# A helical minibinder against a DUF386 family protein

The target, a DUF386 family protein from Mucilaginibacter: MENMQHITASKEAAENWFKSESYLNGLEIKPHAATDILEFARQYAANKQQWDTAFEYLKNTDLKSLNEGKHSLEGSDLYIAVSESTNKDLADAKWESHKKAIDIQYVIDGAEQMGVTQASQLNVTDPYDELKDVMFYKGEGELHLATPAEFFIFFPSDVHRPMVKADGYWGSKKIVLKLKYIE

The starting minibinder, 71 residues long: MTEEQESAVINALFGLAMDLFKAEHPELFEKYKKDDEFKDALFKAIKKPVQPWFDEHIATPATRARRARQR

Here is the predicted structure of the unmutated complex.
């Protein structure tokens, strides 16, 4: 029986758990270092099953063979979307956040840059759209190279800026999994 | 050819296509250069035939084995 409440007992407990990579269950793709470790530990402990389902999907699926569009997993309501798209110039790439969903974003092929920061660093441009579960922002923030080496996790407290052009890459094939945020 | 080299070739081909579009049809290029639907369609049109051909003819045995295992 996996009681995960211990991973939220302290910042140190969450950090040790994150570094252990035990939550990957043999998945070779690792979370990017920008992951909000405290939120990850809290959300993993709150609904371990959805994380296990998501990581098993990434581990066991031939991701490169997936067609663009939405996919389903038998026995699960996991949101799965695959896209093949070109990257945007920095000025055209928007900052966004969600309130109900946690994003796992993994570049299957190619590369893009992804920003992640806090809303306090940015200015709201579009108020929250409840139907689309999205809010938009403008401003400056740190960018990270997103490649097949690792996946990103974006919690509602993160603001992320995907699809920014990376030097030498015009586009990427990307999978987005959406997990349910638990208050 | 490694997966990284394959990706680099596909990206180089897309860049060349956009450069030629700009050179040959500059006014039309200005109209579509930020059109996501057009650019996405062009990128996929280049990538889709090239990757299987590379896999069959040029990819290293390691790359072919890895892709076959993932099917």

The target's site includes a strand bearing Glu84, Ser85 and Thr86, a loop running from Gly168 to Trp170, and the stretch from Thr61 to Glu68. Nearby lie its Lys88, Asp92 and Asp109.

All structures here are computed, and so is every verdict on whether binding grows, shrinks or holds steady; nothing is measured. Mutations are always in the binder. Each design is built on and compared with the template, the best design so far. The first template is the starting sequence, which has no reliable placement on the target.

## The binder's ends and central helix

The first design combines p.Ser7Glu in helix 1 with p.Gln70Ser in helix 4. Neither original residue has an assignable partner. The result is a poorer predicted binder and is set aside. Its position also remains uncertain, so contacts cannot explain the decline.

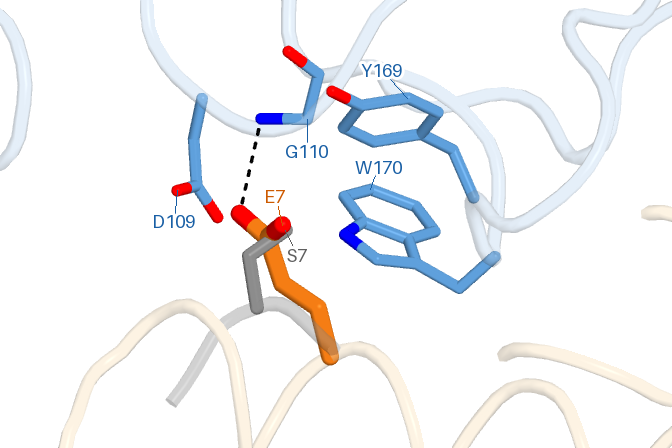
Close-up of p.Ser7Glu with target Asp109, Gly110, Tyr169 and Trp170, showing the old side chain in gray, the new in orange and target residues in blue. Here and below, any dashes link polar atoms that lie close in one sampled model; a bond that most other predictions lack is treated as absent in the text.

Next come p.Asp36Thr, removing a negative charge from helix 3, and p.Arg71Lys, keeping a positive one at the C terminus. Again the old contacts are unknown. This design is expected to be a weaker binder, and it is dropped with no dependable geometry to interpret.

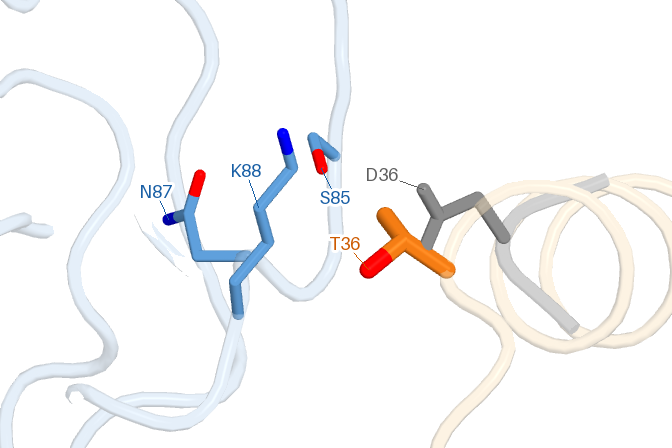
The p.Asp36Thr mutation with target Ser85, Asn87 and Lys88.

The pair p.Asn11Gln and p.Asp40Asn lengthens an amide in helix 1 and neutralizes an acid in helix 3, both without established partners. A poorer predicted binder results, still with no settled orientation to suggest why. The starting sequence remains the template.

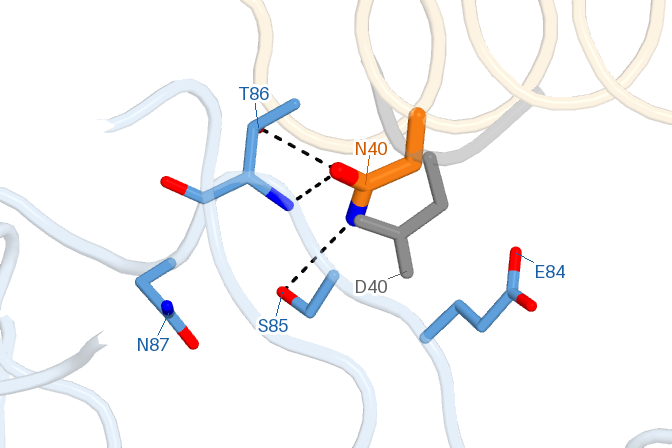
The p.Asp40Asn mutation with target Glu84, Ser85, Thr86 and Asn87.

Another design joins p.Asp40Asn to p.Phe14Val in helix 1 and p.Lys39Met in helix 3, all at positions lacking defined contacts. It is expected to be a stronger binder and becomes the template. A credible complex now emerges. Binder Asn40 rests against target Ser85 and hydrogen-bonds to the backbone and side chain of Thr86. Binder Met39 lies against that threonine too, while Val14 grazes target Trp170. Uncharged side chains plausibly suit this neutral stretch of strand, but no single mutation can take the credit, and Asn40 was not enough alongside Gln11.

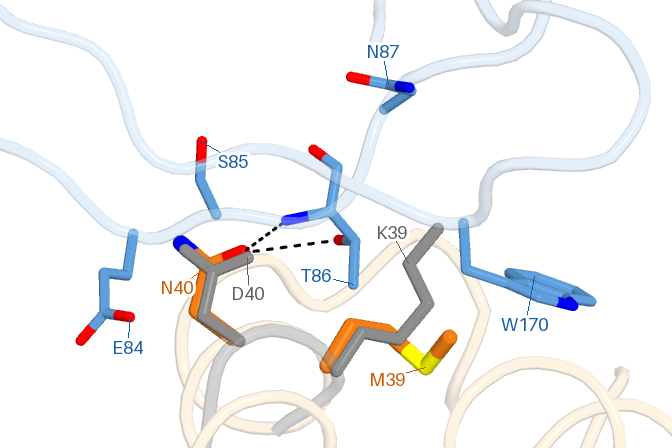
The p.Asp40Asn and p.Lys39Met mutations with target Glu84 through Asn87 and Trp170.

With p.Lys34Ile and p.Asn40Ser, the next design alters a loop lysine that forms a salt bridge with target Asp92, and the asparagine bonded to target Thr86. It is a far poorer predicted binder and is discarded. The complex can no longer be placed reliably. Isoleucine cannot pair with an acid, and serine may be too short to replace the amide's bonds; either loss could be responsible.

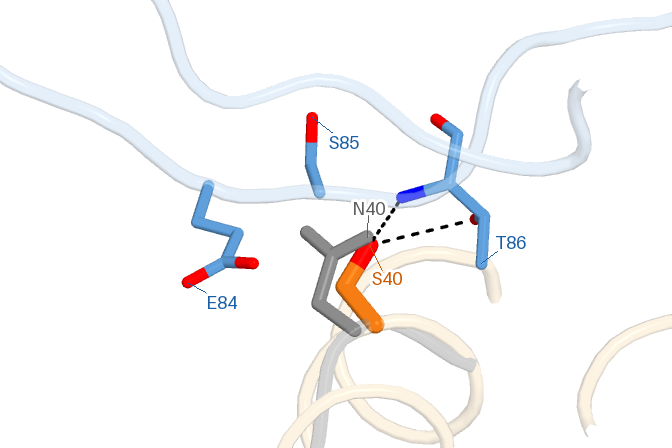
The p.Asn40Ser mutation with target Glu84, Ser85 and Thr86.

## Helix 1 and the Trp170 loop

In the template, binder Met18 leans on target Trp170, and binder Gln70 meets target Asp62 and Ser65. Introducing p.Met18Tyr and p.Gln70Leu gives a design expected to be a weaker binder, so neither is kept. Its placement is again uncertain. A rigid ring may fit less easily than flexible methionine, or leucine may be unsuited to polar neighbours.

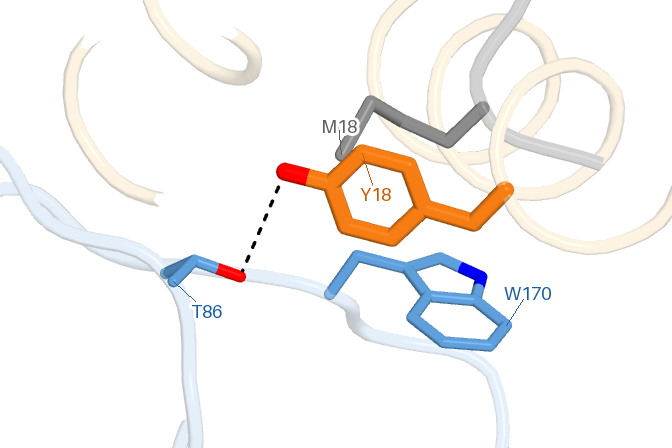
The p.Met18Tyr mutation with target Thr86 and Trp170.

Both p.Ala17Gly and p.Asp19Glu fall in helix 1, where Ala17 has no consistent partner and Asp19 hydrogen-bonds to target Trp170. The design is a better predicted binder, and both mutations pass into the template. Glu19 keeps the bond and also lies against the tryptophan, while Gly17 makes no lasting contact. Binder Phe43 gains contact with Trp170 but leaves target Ser172, and binder Ser7 loses a hydrogen bond to target Asp109. Glutamate's extra methylene probably adds useful surface, though an indirect effect of glycine cannot be excluded.

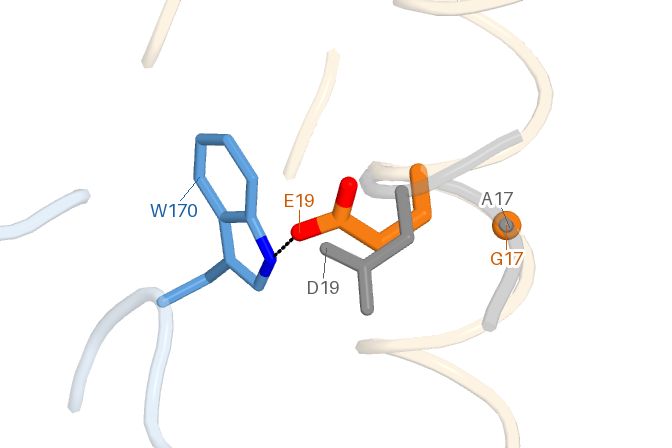
The p.Asp19Glu and p.Ala17Gly mutations with target Trp170.

Then p.Gly15Val replaces a helix 1 residue that only brushes target Trp170, and p.Pro52Ala changes a helix 3 residue with no regular partner. This design is expected to be a stronger binder and takes over as template. Val15 now nestles against Trp170, and binder Arg67 reaches target Ser65. Valine likely covers aromatic surface that glycine left open. Ala52 has no lasting target contact, but could contribute by steadying its helix.

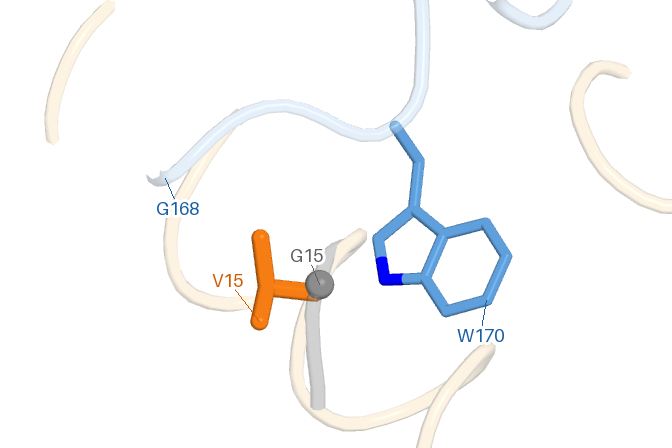
The p.Gly15Val mutation with target Gly168 and Trp170.

## The acidic patches and the tryptophan between them

Binder Lys47 forms salt bridges with target Glu84 and Asp109, while binder Gln70 sits by target Asp62 and Ser65. With p.Lys47Tyr and p.Gln70Lys, the design is an about equally good predicted binder, and the template stands. Tyr47 touches target Glu84, Asp109 and Lys173 and hydrogen-bonds to Asp109. Lys70 lies along target Asn60, Thr61 and Asp62. These contacts, with others exchanged elsewhere, may offset the lost charge pairing.

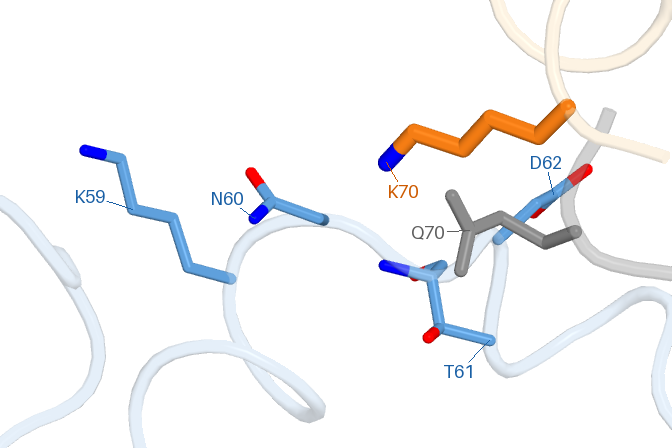
The p.Gln70Lys mutation with target Lys59 through Asp62, the old binder overlaid on the new pose.

The triple mutation p.Met18Arg, p.Arg66Gln and p.Arg67Met changes the methionine on target Trp170, an arginine salt-bridged to target Asp62, and an arginine touching target Ser65. The design is expected to be a much weaker binder and is abandoned. The binder shifts, and neither Gln66 nor Met67 holds a contact. Arg18 still meets Trp170, and other binder residues move against it, but Val15 comes away and Glu19 loses its hydrogen bond. Disturbance around the tryptophan and the loosening of helix 4 may both contribute.

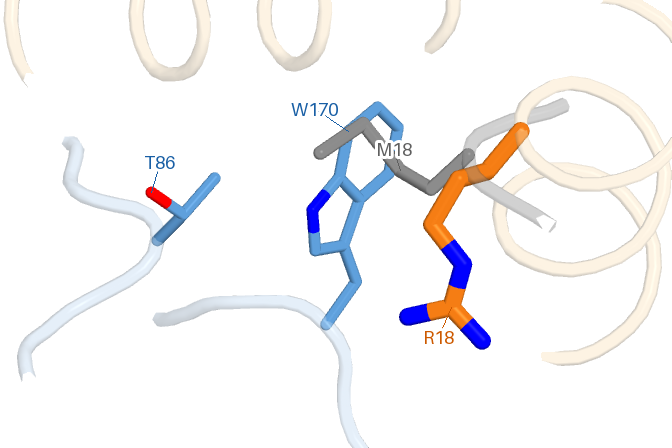
The p.Met18Arg mutation with target Thr86 and Trp170.

Next, p.Lys48Tyr alters a residue without a stable partner, p.Arg66His the arginine paired with target Asp62, and p.Gln70Arg the glutamine beside target Asp62 and Ser65. Predicted binding is essentially unchanged, and the template is retained. Tyr48 touches and hydrogen-bonds to target Glu84. His66 stays against Asp62 without a salt bridge, and Arg70 just skims Ser65. Either the helix 4 contacts matter modestly, or the tyrosine compensates for them.

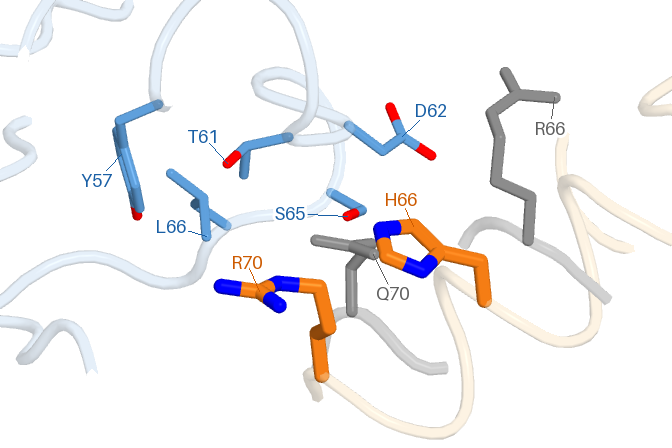
The p.Gln70Arg and p.Arg66His mutations with target Tyr57, Thr61, Asp62, Ser65 and Leu66.

Binder Lys44 lies against target Glu68 and Glu84, forming a salt bridge with the former. The mutation p.Lys44Tyr is tested with p.Met18Ile, at the contact with target Trp170. Together they yield a far poorer predicted binder, which is not pursued. Tyr44 stays on Glu84 and bonds to its backbone, but leaves Glu68. Ile18 still touches Trp170, yet Glu19 loses hold of that ring. A branched neighbour may upset the glutamate's fit, although the tyrosine could share the blame.

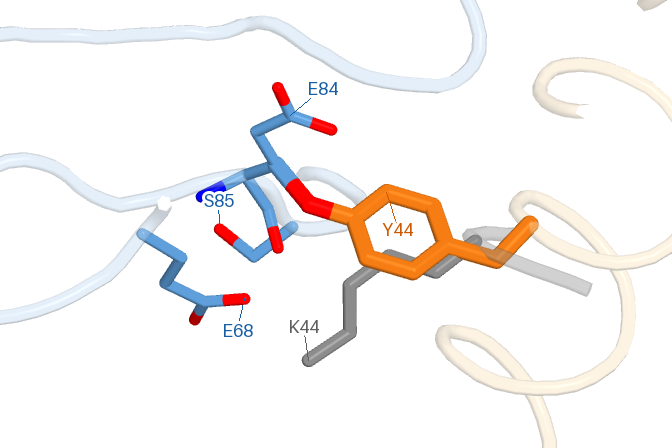
The p.Lys44Tyr mutation with target Glu68, Glu84 and Ser85.

The mutations p.Met18Trp and p.Gln70His put rings in place of the methionine at target Trp170 and the glutamine at target Asp62 and Ser65. This design is expected to be a much weaker binder, leaving the template in place. Both rings keep their predecessors' partners, but Glu19 again disengages from Trp170, and binder Ser7 trades target Lys64 for Asp109. Since position 70 has accepted other residues without net cost, position 18 is the likelier cause. Methionine's slim, flexible chain may best leave room for its neighbours.

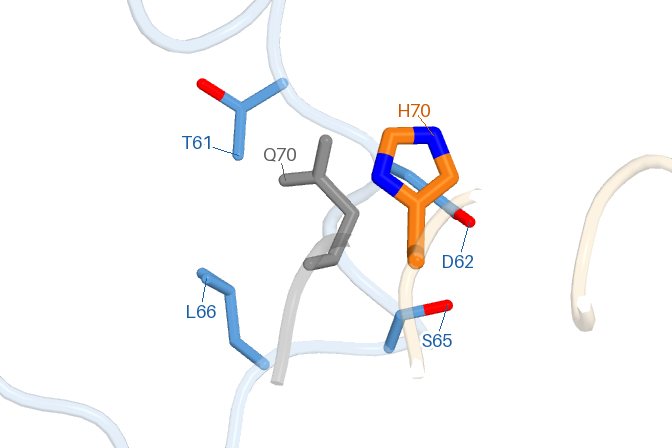
The p.Gln70His mutation with target Thr61, Asp62, Ser65 and Leu66.

## Helix 3 and the Glu84 to Thr86 strand

One design groups p.Met39Phe, p.Lys44Arg and p.Arg66Thr. In the template, Met39 touches target Thr86 and Trp170, Lys44 meets target Glu68 and Glu84, and Arg66 pairs with target Asp62. The combination is a far poorer predicted binder and is dropped. Phe39 scarcely reaches Thr86 and misses Trp170. Arg44 preserves the lysine's contacts and adds a bond to the Glu84 backbone, while Thr66 touches Asp62 without charge pairing. Binder Lys34, Arg67 and Gln70 also lose contacts. A poorly fitting phenylalanine and a loosened helix 4 are both plausible causes.

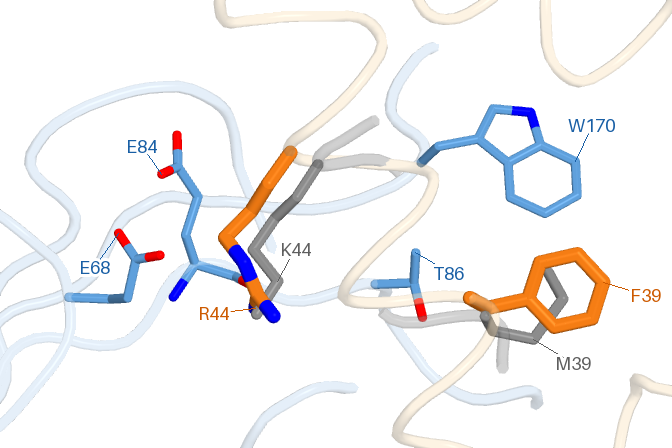
The p.Lys44Arg and p.Met39Phe mutations with target Glu68, Glu84, Thr86 and Trp170.

Now p.Lys44Arg accompanies p.Lys47Leu, changing the lysines salt-bridged to target Glu68 and to target Glu84 and Asp109, respectively. The design is expected to bind about as strongly as the template, which is kept. Arg44 leaves Glu68 but bonds to the Glu84 backbone, and Leu47 rests on Glu84. Binder Lys48 takes up a salt bridge with Glu84, though near the like-charged target Lys173. The original bridges thus appear replaceable, perhaps because a neighbouring lysine can stand in.

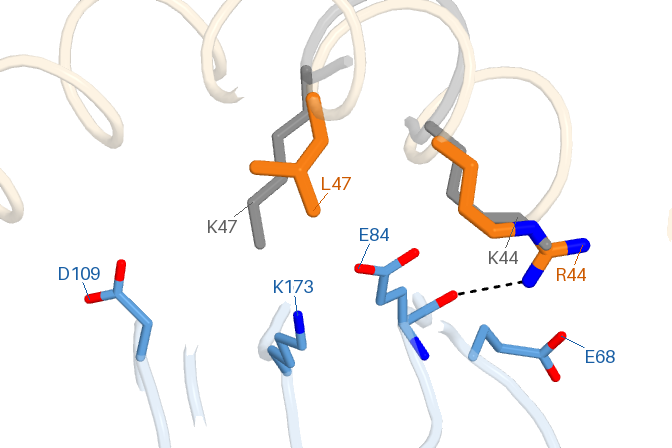
The p.Lys44Arg and p.Lys47Leu mutations with target Glu68, Glu84, Asp109 and Lys173.

The pairing of p.Asn40Leu and p.Lys47Tyr replaces the amide bonded to target Thr86 and the lysine bridging target Glu84 and Asp109. A far poorer predicted binder emerges, and neither mutation is adopted. Leu40 touches target Ser85 but cannot hydrogen-bond through its side chain, and Tyr47 meets only Glu84. Binder Glu19 loses target Trp170, and binder Asp36 loses its salt bridge to target Lys88. Tyr47 was tolerated earlier, so the missing amide is the more probable cause.

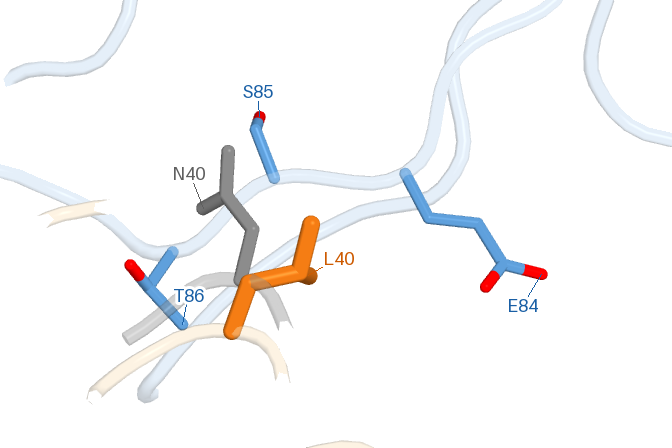
The p.Asn40Leu mutation with target Glu84, Ser85 and Thr86.

## The whole interface

The best design overall carries p.Phe14Val, p.Gly15Val, p.Ala17Gly, p.Asp19Glu, p.Lys39Met, p.Asp40Asn and p.Pro52Ala. It is expected to be a much stronger binder than the start, and its interface is modelled with confidence.

Its sequence: MTEEQESAVINALVVLGMELFKAEHPELFEKYKKDDEFMNALFKAIKKPVQAWFDEHIATPATRARRARQR

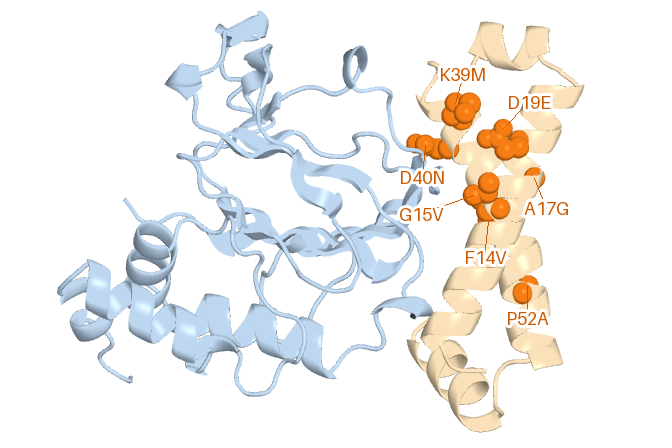
The whole final complex, with the target pale blue, the binder pale orange and side chains that differ from the start as orange spheres.

The predictions favor surrounding target Trp170 with nonpolar side chains, here binder Val15, Met18, Phe29, Met39 and Phe43, with Glu19 supplying both contact and a hydrogen bond. They also favor asparagine at binder position 40, bonded to target Thr86. Binder Ser7 and Asn11 add hydrogen bonds to target Lys64 and the Gly168 backbone.

Around this core, the modelled interface matches charges: binder Lys34, Asp36, Lys44, Lys47 and Arg66 pair with target Asp92, Lys88, Glu68, Glu84 and Asp109, and Asp62, respectively. Positions 44, 47, 48, 66 and 70 accept some substitutions, though without predicted gain.

The predictions discourage aromatic, branched or charged replacements for Met18, phenylalanine at 39, serine or leucine at 40, and removing both helix 4 arginines. These cautions are inferred from combined mutations, but they point to preserving the fit around target Trp170 and the hydrogen bonds to target Thr86 before adjusting the edges.